Substitutions in an antibody Fv directed at a histidine kinase

The target was a histidine kinase from the TACK group, possibly a single domain of it.

Target sequence: MSKQLTVGDIMTSPVVTVLFSDPVIAAVNKMITHDIGAVIVMMGGQPAGIITERDILKKIIMEGRDPKKTMCQDIMTKPLVTVESDTPVARALALMKEKDIRRLPVVKMGRLVGIVTEKDIIRKII

Starting Fv, numbered sequentially along each chain: VH: QVQLVQSGAEVKKPGSSVKVSCKASGGNFNIYNFSWVRQAPGQGLEYLGYISLLLGTARYNQKFKGRVTITADKSTSTAYMELSSLRSEDTAVYYCARHDFGYNEANDKLYWGQGTMVTVSS VL: DVVMTQSPLSLPVTLGQPASISCRSSQSLLDKFGTNELYWFQQRPGQSPRRLIYKASNRFSGVPDRFSGSGSGTDFTLKISRVEAEDVGVYYCMQEKGSFDTFGQGTKLEIK

Modelled complex:
Amino acid sequence: MSKQLTVGDIMTSPVVTVLFSDPVIAAVNKMITHDIGAVIVMMGGQPAGIITERDILKKIIMEGRDPKKTMCQDIMTKPLVTVESDTPVARALALMKEKDIRRLPVVKMGRLVGIVTEKDIIRKII
Amino acid sequence: QVQLVQSGAEVKKPGSSVKVSCKASGGNFNIYNFSWVRQAPGQGLEYLGYISLLLGTARYNQKFKGRVTITADKSTSTAYMELSSLRSEDTAVYYCARHDFGYNEANDKLYWGQGTMVTVSS
Amino acid sequence: DVVMTQSPLSLPVTLGQPASISCRSSQSLLDKFGTNELYWFQQRPGQSPRRLIYKASNRFSGVPDRFSGSGSGTDFTLKISRVEAEDVGVYYCMQEKGSFDTFGQGTKLEIK
Repeated sequence: MSKQLTVGDIMTSPVVTVLFSDPVIAAVNKMITHDIGAVIVMMGGQPAGIITERDILKKIIMEGRDPKKTMCQDIMTKPLVTVESDTPVARALALMKEKDIRRLPVVKMGRLVGIVTEKDIIRKII
Repeated sequence: QVQLVQSGAEVKKPGSSVKVSCKASGGNFNIYNFSWVRQAPGQGLEYLGYISLLLGTARYNQKFKGRVTITADKSTSTAYMELSSLRSEDTAVYYCARHDFGYNEANDKLYWGQGTMVTVSS
Repeated sequence: DVVMTQSPLSLPVTLGQPASISCRSSQSLLDKFGTNELYWFQQRPGQSPRRLIYKASNRFSGVPDRFSGSGSGTDFTLKISRVEAEDVGVYYCMQEKGSFDTFGQGTKLEIK
């Protein structure tokens, strides 16, 4: 039995999150304070969506919406693409390429347990 | 008030299928995880799988080799578990459970249905 | 496949006395963050299972402090400091480290 490197082995935790009902400005503040390009939107204790810096540009700035009056759920990308913690890193990379995404929230039985980035996977295998 | 009400007991022949329902009330059905666990007479607990309605995903215990299917009907707030190609060793009480994730793990809540007895006999 | 083995399978105890249940896993349950993915459940007669302990040693909300968990790696213990009548039932350990959760065989706690 061979042991494959899994996303659970390389994921980071805790994940920076906002609530689905939080104003978008809260997501922006977390991106700035944590120096990160995306936050996970939580609903009912589960990861429901993701907001990226590009989402802010496209859905707030370009559309002239007020980030103080717009809820995270209104602009988040959904349904959220996730991986189970026991997913091999090669399969996670394939999924990232297929979906054109660079970040995957990691779940175990539906609970958000971490996040893995394309960079993190590449660094580990190089 | 959270309630999970399961369908009634069933007697089945080997080779057939059973579909157990679990009607949920309390909270927003569409955002919860529903899992299924069984307990054979005089035996311990065995996990079958789960469905996440929010993520739109289901995952099954490989021990059952594709015999288990877990689905949900949002319009009736009902989760389902179907077990096919029944064998006598599938005789058990089948439970549905709803997992409410808290802010942290200490505050997670797990709500159970009353159980459904499935008897497989020839 | 992570196999969970409990001992004893039957545990008669005098009211007010301590009880101890062992659980051994076929693989280490310690994750990269230094936590053990080991859980304890209680199933009282005629009731659905209820969670007691998460991550080897932490009580879920509402669980009395007479219940405590300990251990690391492959060896874990659930202790009840003073057994009460309502503690009668079957106790299961469960792991969340492997690909899918698995339970021990159960330990039936009875009052002598």

All structures and binding effects described here are model predictions, and experiments might show something different.

1. The first variant combined heavy-chain Y50Q and F101M. Y50, in CDR-H2, had hydrogen-bonded to target E84 and rested against target M109, while F101, in CDR-H3, had lain across target G45, Q46, G110 and R111. The predicted effect was much weaker binding than that of the starting design, which was retained. The variant could not be placed reliably on the target. Flexible side chains probably made poor replacements for broad aromatic rings, although either substitution could have been responsible.

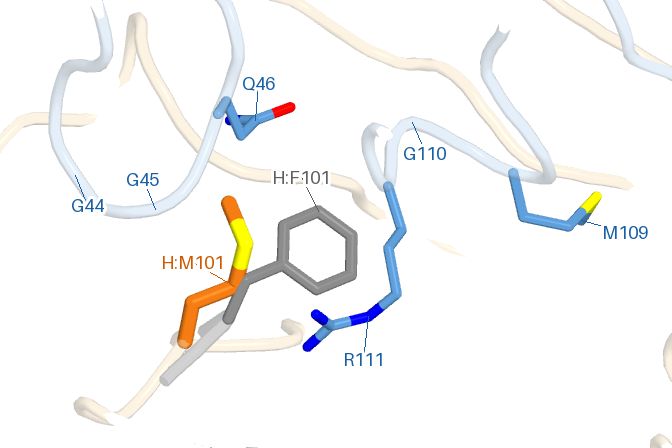
Heavy-chain F101M, overlaid on the earlier pose near target G45, Q46, G110 and R111, with the old side chain gray, the new one orange and target residues blue. Only one of the repeated predictions is pictured each time, with dashes for its possible hydrogen bonds; some don't hold up in repeat predictions, and the text doesn't count them.

2. Heavy-chain F101Y was tried with light-chain K97L and F100M, both in CDR-L3. Heavy-chain F101 had bridged the target segments around G45 and G110; light-chain K97 had grazed target K108, and light-chain F100 had contacted target M109. With these introduced, modelled binding stayed about the same, and none was kept. The tyrosine preserved the ring contacts and added a hydrogen bond to the target M109 backbone, while the heavy-chain G102 backbone bonded to target R111. Light-chain losses may have offset these gains: M100 made no lasting contact, and S99 lost its hydrogen bond to target D86.

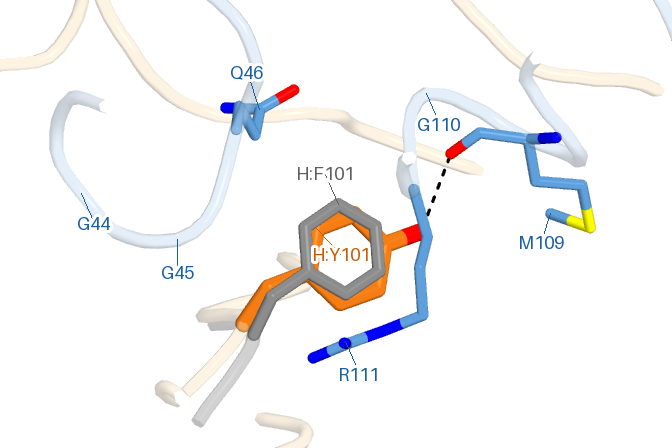
Heavy-chain F101Y beside target G45, Q46, M109, G110 and R111.

3. Heavy-chain Y50V, S52T and F101N replaced the same two rings as in variant 1, along with a serine that had brushed target Q46. The prediction was that binding fell sharply, so the starting design stood. No dependable bound structure emerged. Valine cannot hydrogen-bond to target E84 through its side chain, and asparagine covers less surface than phenylalanine, again suggesting that at least one ring mattered.

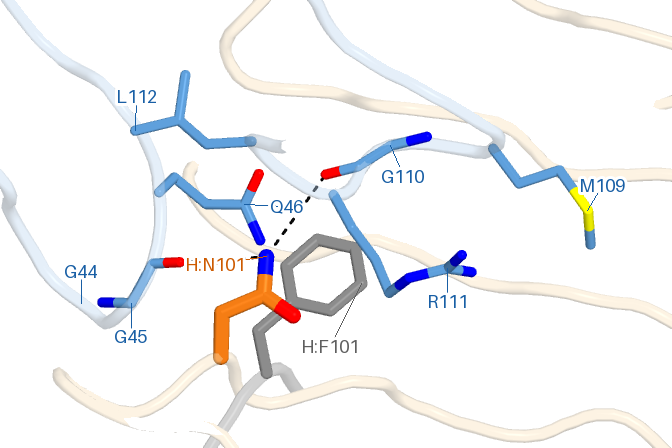
Heavy-chain F101N with target G44 to Q46 and M109 to L112.

4. Heavy-chain G102S altered a CDR-H3 glycine that had only skimmed target R111. In the model, this substitution appeared to boost binding, and it was carried forward. The backbone of S102 hydrogen-bonded to target R111, and heavy-chain E105 settled against the same arginine. Because the new bond used the backbone, serine may have helped by restricting a flexible loop to a suitable shape.

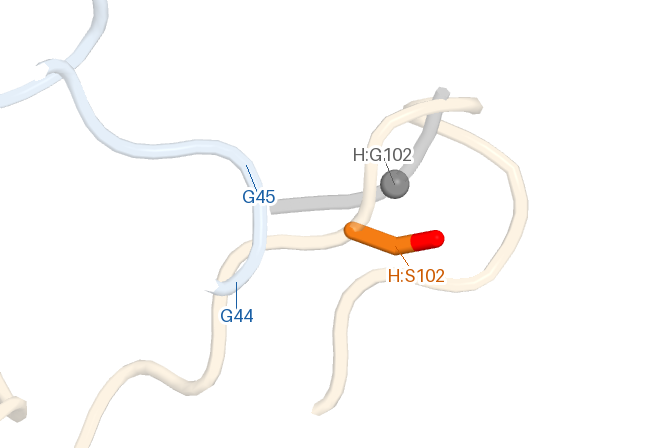
Heavy-chain G102S near target G44 and G45.

5. Heavy-chain F101Y and light-chain K97L returned, now with light-chain E37L in CDR-L1. F101 had covered target G45, Q46, G110 and R111, K97 had grazed target K108, and E37 had made no stable contact. The variant was computed to bind more strongly than the best design so far, and all three substitutions were kept. Y101 added packing and a hydrogen bond to the backbone at target M109, while heavy-chain I31, Y50 and Y103 gained contacts with target M43, E84 and G44, respectively. The leucines made little or no contact. The tyrosine hydroxyl plausibly helped, but variant 2 had carried it without net benefit, so E37L or the different background may have mattered.

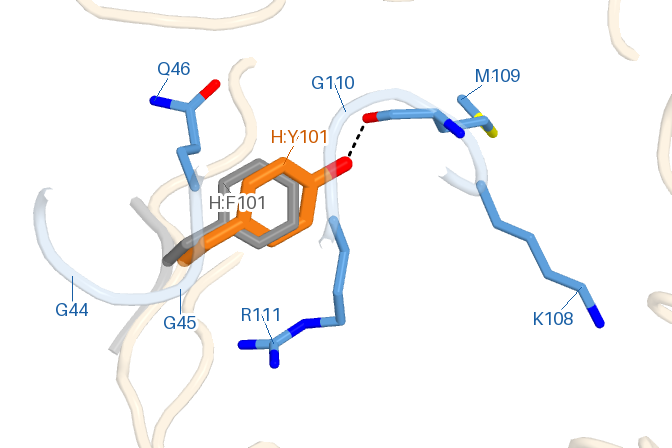
Heavy-chain F101Y with target G44 to Q46 and K108 to R111.

6. Light-chain E96D shortened a CDR-L3 residue that had leaned on target K108 and hydrogen-bonded to it through the backbone. Following this substitution, the Fv was predicted to bind about as strongly as before, and E96 stayed. Aspartate kept the hydrogen bond and exchanged the packing for a salt bridge to target K108, apparently an even trade.

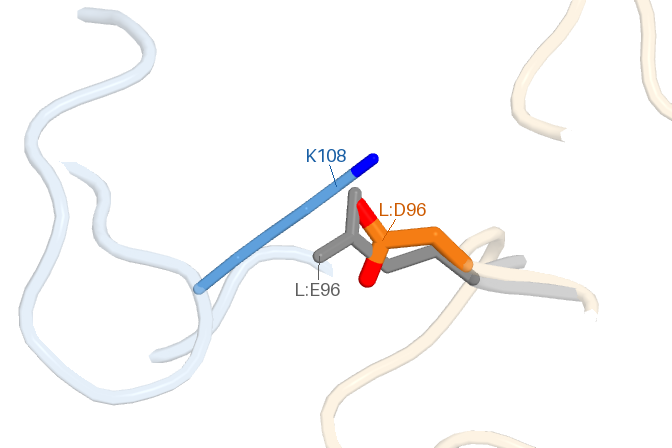
Light-chain E96D beside target K108.

7. Heavy-chain Y50T was paired with light-chain S99N. Y50 had lain against target E84 and M109 and hydrogen-bonded to the glutamate; S99 had bonded to target D86 through both backbone and side chain. The expected effect was a large loss of binding, and the pair was dropped. The model found no convincing placement. Threonine retains a hydroxyl but is probably too short to do the work of tyrosine. This fitted variants 1 and 3, although S99N may have contributed.

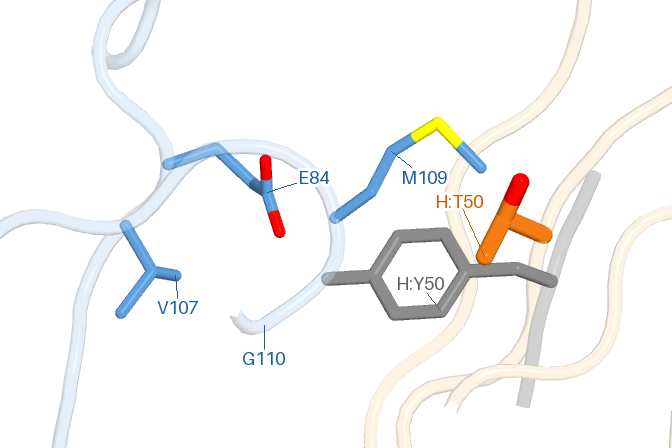
Heavy-chain Y50T, overlaid on the earlier pose, with target E84, V107, M109 and G110.

8. Heavy-chain L54Q accompanied light-chain S99Y and F100R. L54, in CDR-H2, had sat against target Q46 and A48, S99 had bonded to target D86, and F100 by now had no persistent contact. Once these were introduced, predicted binding weakened, and they were discarded. Q54 hydrogen-bonded to the target backbone at M43, Q46 and P47, Y99 lay against target E84 and D86 without the serine's bonds, and R100 found no partner. Heavy-chain I31, Y101 and Y103 lost contacts along target M43 to G45. The new hydrogen bonds perhaps failed to repay these losses and the cost of stripping water from glutamine.

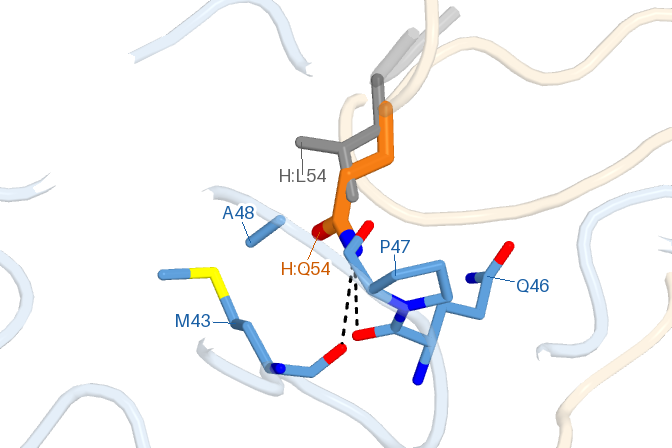
Heavy-chain L54Q with target M43, Q46, P47 and A48.

9. Heavy-chain N33V, in CDR-H1, was combined with light-chain F100M. N33 had hydrogen-bonded to the target M109 backbone, whereas F100 had lacked a regular partner. The model's call was that binding rose, and both substitutions were adopted. V33 and heavy-chain H99 now pressed against target M109. Light-chain M100 only grazed target K108, but that lysine gained a hydrogen bond to the light-chain G98 backbone and a salt bridge to light-chain D101. A more nonpolar setting for the target methionine and better pairing of the lysine probably outweighed contacts lost by heavy-chain Y50 and Y103, though neither substitution was tested alone.

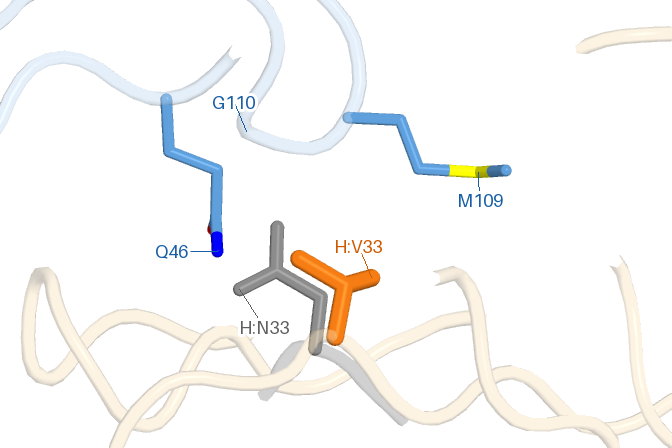
Heavy-chain N33V near target Q46, M109 and G110.

10. Light-chain D101P replaced the CDR-L3 aspartate that had formed the salt bridge with target K108. The substitution appeared neutral in the prediction and was not retained. Proline lay against target M109, while heavy-chain H99 lost its contact there. The new nonpolar contact may have roughly compensated for what was given up.

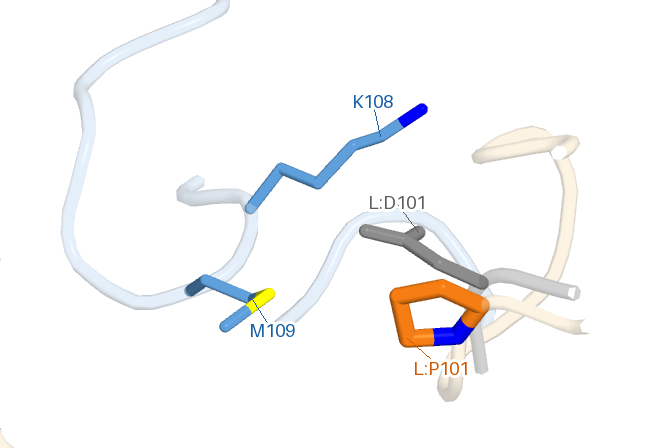
Light-chain D101P beside target K108 and M109.

11. Heavy-chain Y103E changed a CDR-H3 tyrosine that had lightly touched target T17, G44, G45 and R111. The variant was computed to bind about as strongly as the best design so far, which remained in place. Glutamate merely brushed target R111, and heavy-chain Y101 lost its backbone hydrogen bond with target G45. Position 103 seemed too peripheral for its ring to matter much.

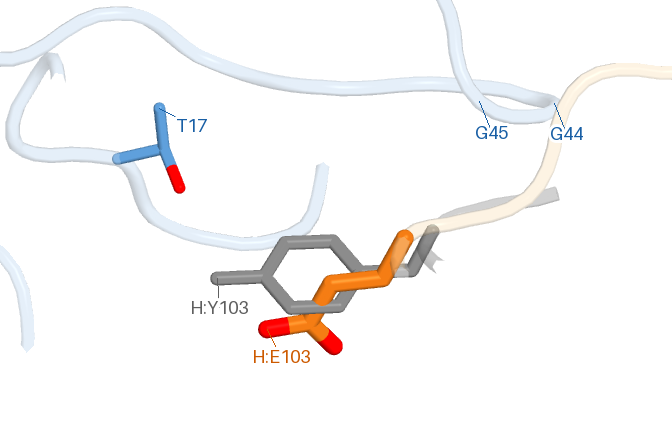
Heavy-chain Y103E near target T17, G44 and G45.

12. Heavy-chain S52T added a methyl group to a CDR-H2 serine that had scarcely reached target Q46. After this substitution, predicted binding was essentially as before, and serine was kept. Threonine made only glancing contact with target M109 and G110. Its tolerance here suggested that the loss in variant 3 had come from one or both ring replacements.

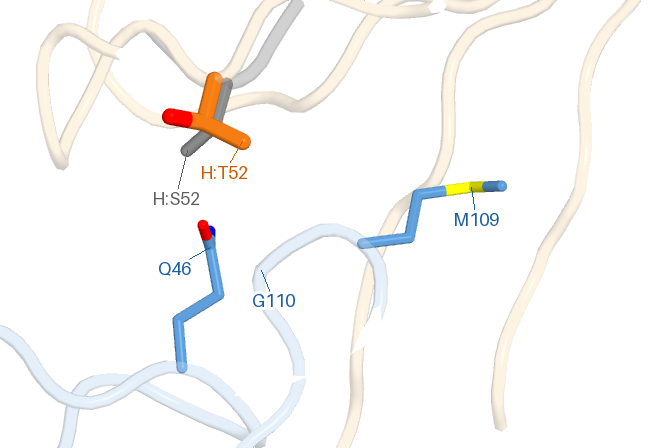
Heavy-chain S52T with target Q46, M109 and G110.

13. Heavy-chain Y32R and D108W were made together. Y32, in CDR-H1, had skimmed target Q46, and D108, in CDR-H3, had formed a salt bridge with target R111. The predicted effect was neither stronger nor weaker binding, and the pair was set aside. R32 grazed target G44, W108 lay against target R111, and light-chain E96 took over the salt bridge. This rearrangement may have balanced the loss of the aspartate and of some contacts by heavy-chain I31 and Y101.

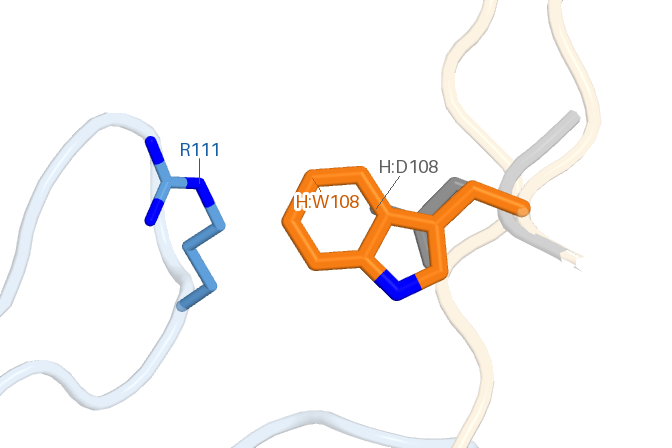
Heavy-chain D108W beside target R111.

14. Heavy-chain I31L, L54V and Y101Q altered three neighbors of target Q46. I31 had also touched target M43, L54 had touched target A48, and Y101 had spanned target G45 and M109 to R111. With all three introduced, modelled binding weakened greatly, and the variant was rejected. Its position on the target was too uncertain to assign contacts. Loss of the ring at 101 was a likely cause, as in variants 1 and 3, but the reshaped aliphatic residues could have shared the blame.

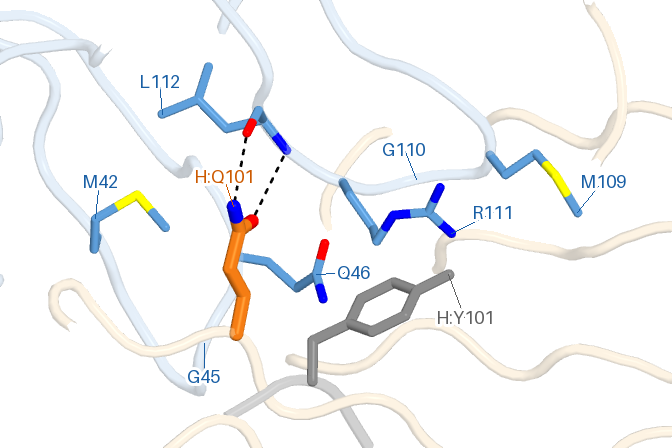
Heavy-chain Y101Q with target M42, G45, Q46 and M109 to L112.

15. Heavy-chain Y103E and light-chain D101P were next combined, replacing the tyrosine loosely touching the region around target G44 and the aspartate paired with target K108. The computed verdict was that binding stayed level, and neither was adopted. E103 now reached target L19 and hydrogen-bonded to the target G45 backbone, while P101 contacted target M109. Heavy-chain Y101 lost its own bond to target G45, and heavy-chain H99 left target M109, so contacts seemed mainly to have changed hands.

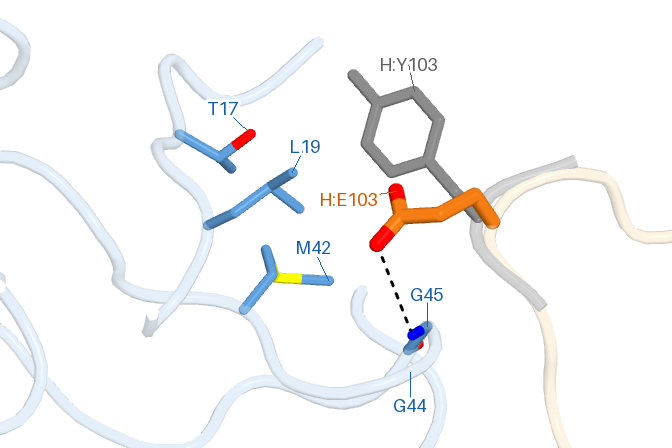
Heavy-chain Y103E with target T17, L19, M42, G44 and G45.

16. Heavy-chain L54D was paired with light-chain F33S. L54 had rested on target Q46 and A48, and F33, in CDR-L1, had covered target loop residues M11, T12 and S13. In the model, the pair appeared to compromise binding severely, and it was not kept. D54 only brushed target Q46 and P47, and S33 made no sustained contact. Heavy-chain I31 and L55 also lost packing, and light-chain K32 lost its bond to the target D9 backbone. Small polar side chains probably left these surfaces uncovered, though the two effects could not be separated.

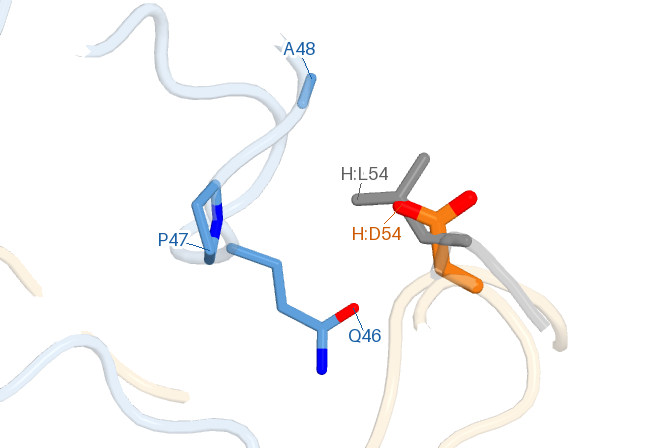
Heavy-chain L54D near target Q46, P47 and A48.

The best design overall was variant 9, carrying heavy-chain N33V, F101Y and G102S and light-chain E37L, K97L and F100M. It was predicted to bind far better than the starting Fv, with a confidently modelled interface.

Final sequence: VH: QVQLVQSGAEVKKPGSSVKVSCKASGGNFNIYVFSWVRQAPGQGLEYLGYISLLLGTARYNQKFKGRVTITADKSTSTAYMELSSLRSEDTAVYYCARHDYSYNEANDKLYWGQGTMVTVSS VL: DVVMTQSPLSLPVTLGQPASISCRSSQSLLDKFGTNLLYWFQQRPGQSPRRLIYKASNRFSGVPDRFSGSGSGTDFTLKISRVEAEDVGVYYCMQELGSMDTFGQGTKLEIK

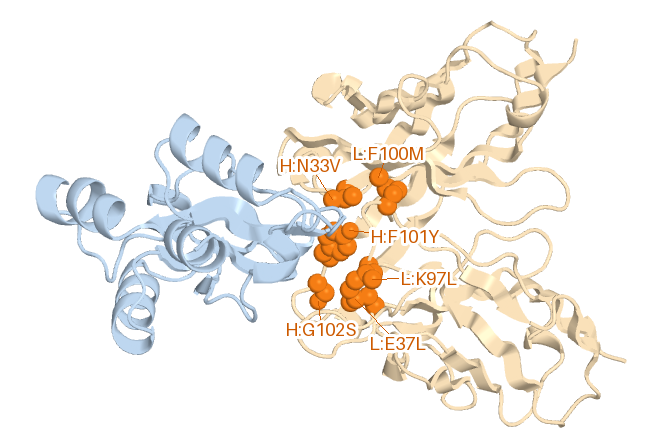
The final complex, with the target pale blue, the Fv pale orange and side chains that differ from the start as orange spheres.

The predictions favored a binder that enclosed target M109 and held the neighboring segment around target Q46. Heavy-chain V33, Y47, Y50, H99 and Y101 surrounded the methionine with nonpolar and aromatic surface. Tyrosine suited heavy-chain positions 50 and 101, offering both a ring and a hydrogen bond, and serine was preferred to glycine at heavy-chain 102, beside target R111. Hydrophobic side chains were favored at heavy-chain 54, against target Q46 and A48, and at light-chain 33, against target M11 to S13.

Charged partners completed the interface: heavy-chain R59 for target E84 and D86, heavy-chain D108 for target R111, and light-chain D101 for target K108. R59 was never varied, and both aspartates could be replaced without predicted gain or loss, as could heavy-chain S52 and Y103. The predictions argued against removing the rings at heavy-chain 50 and 101 and against polar residues at heavy-chain 54 or light-chain 33, although each warning rested on variants with several substitutions.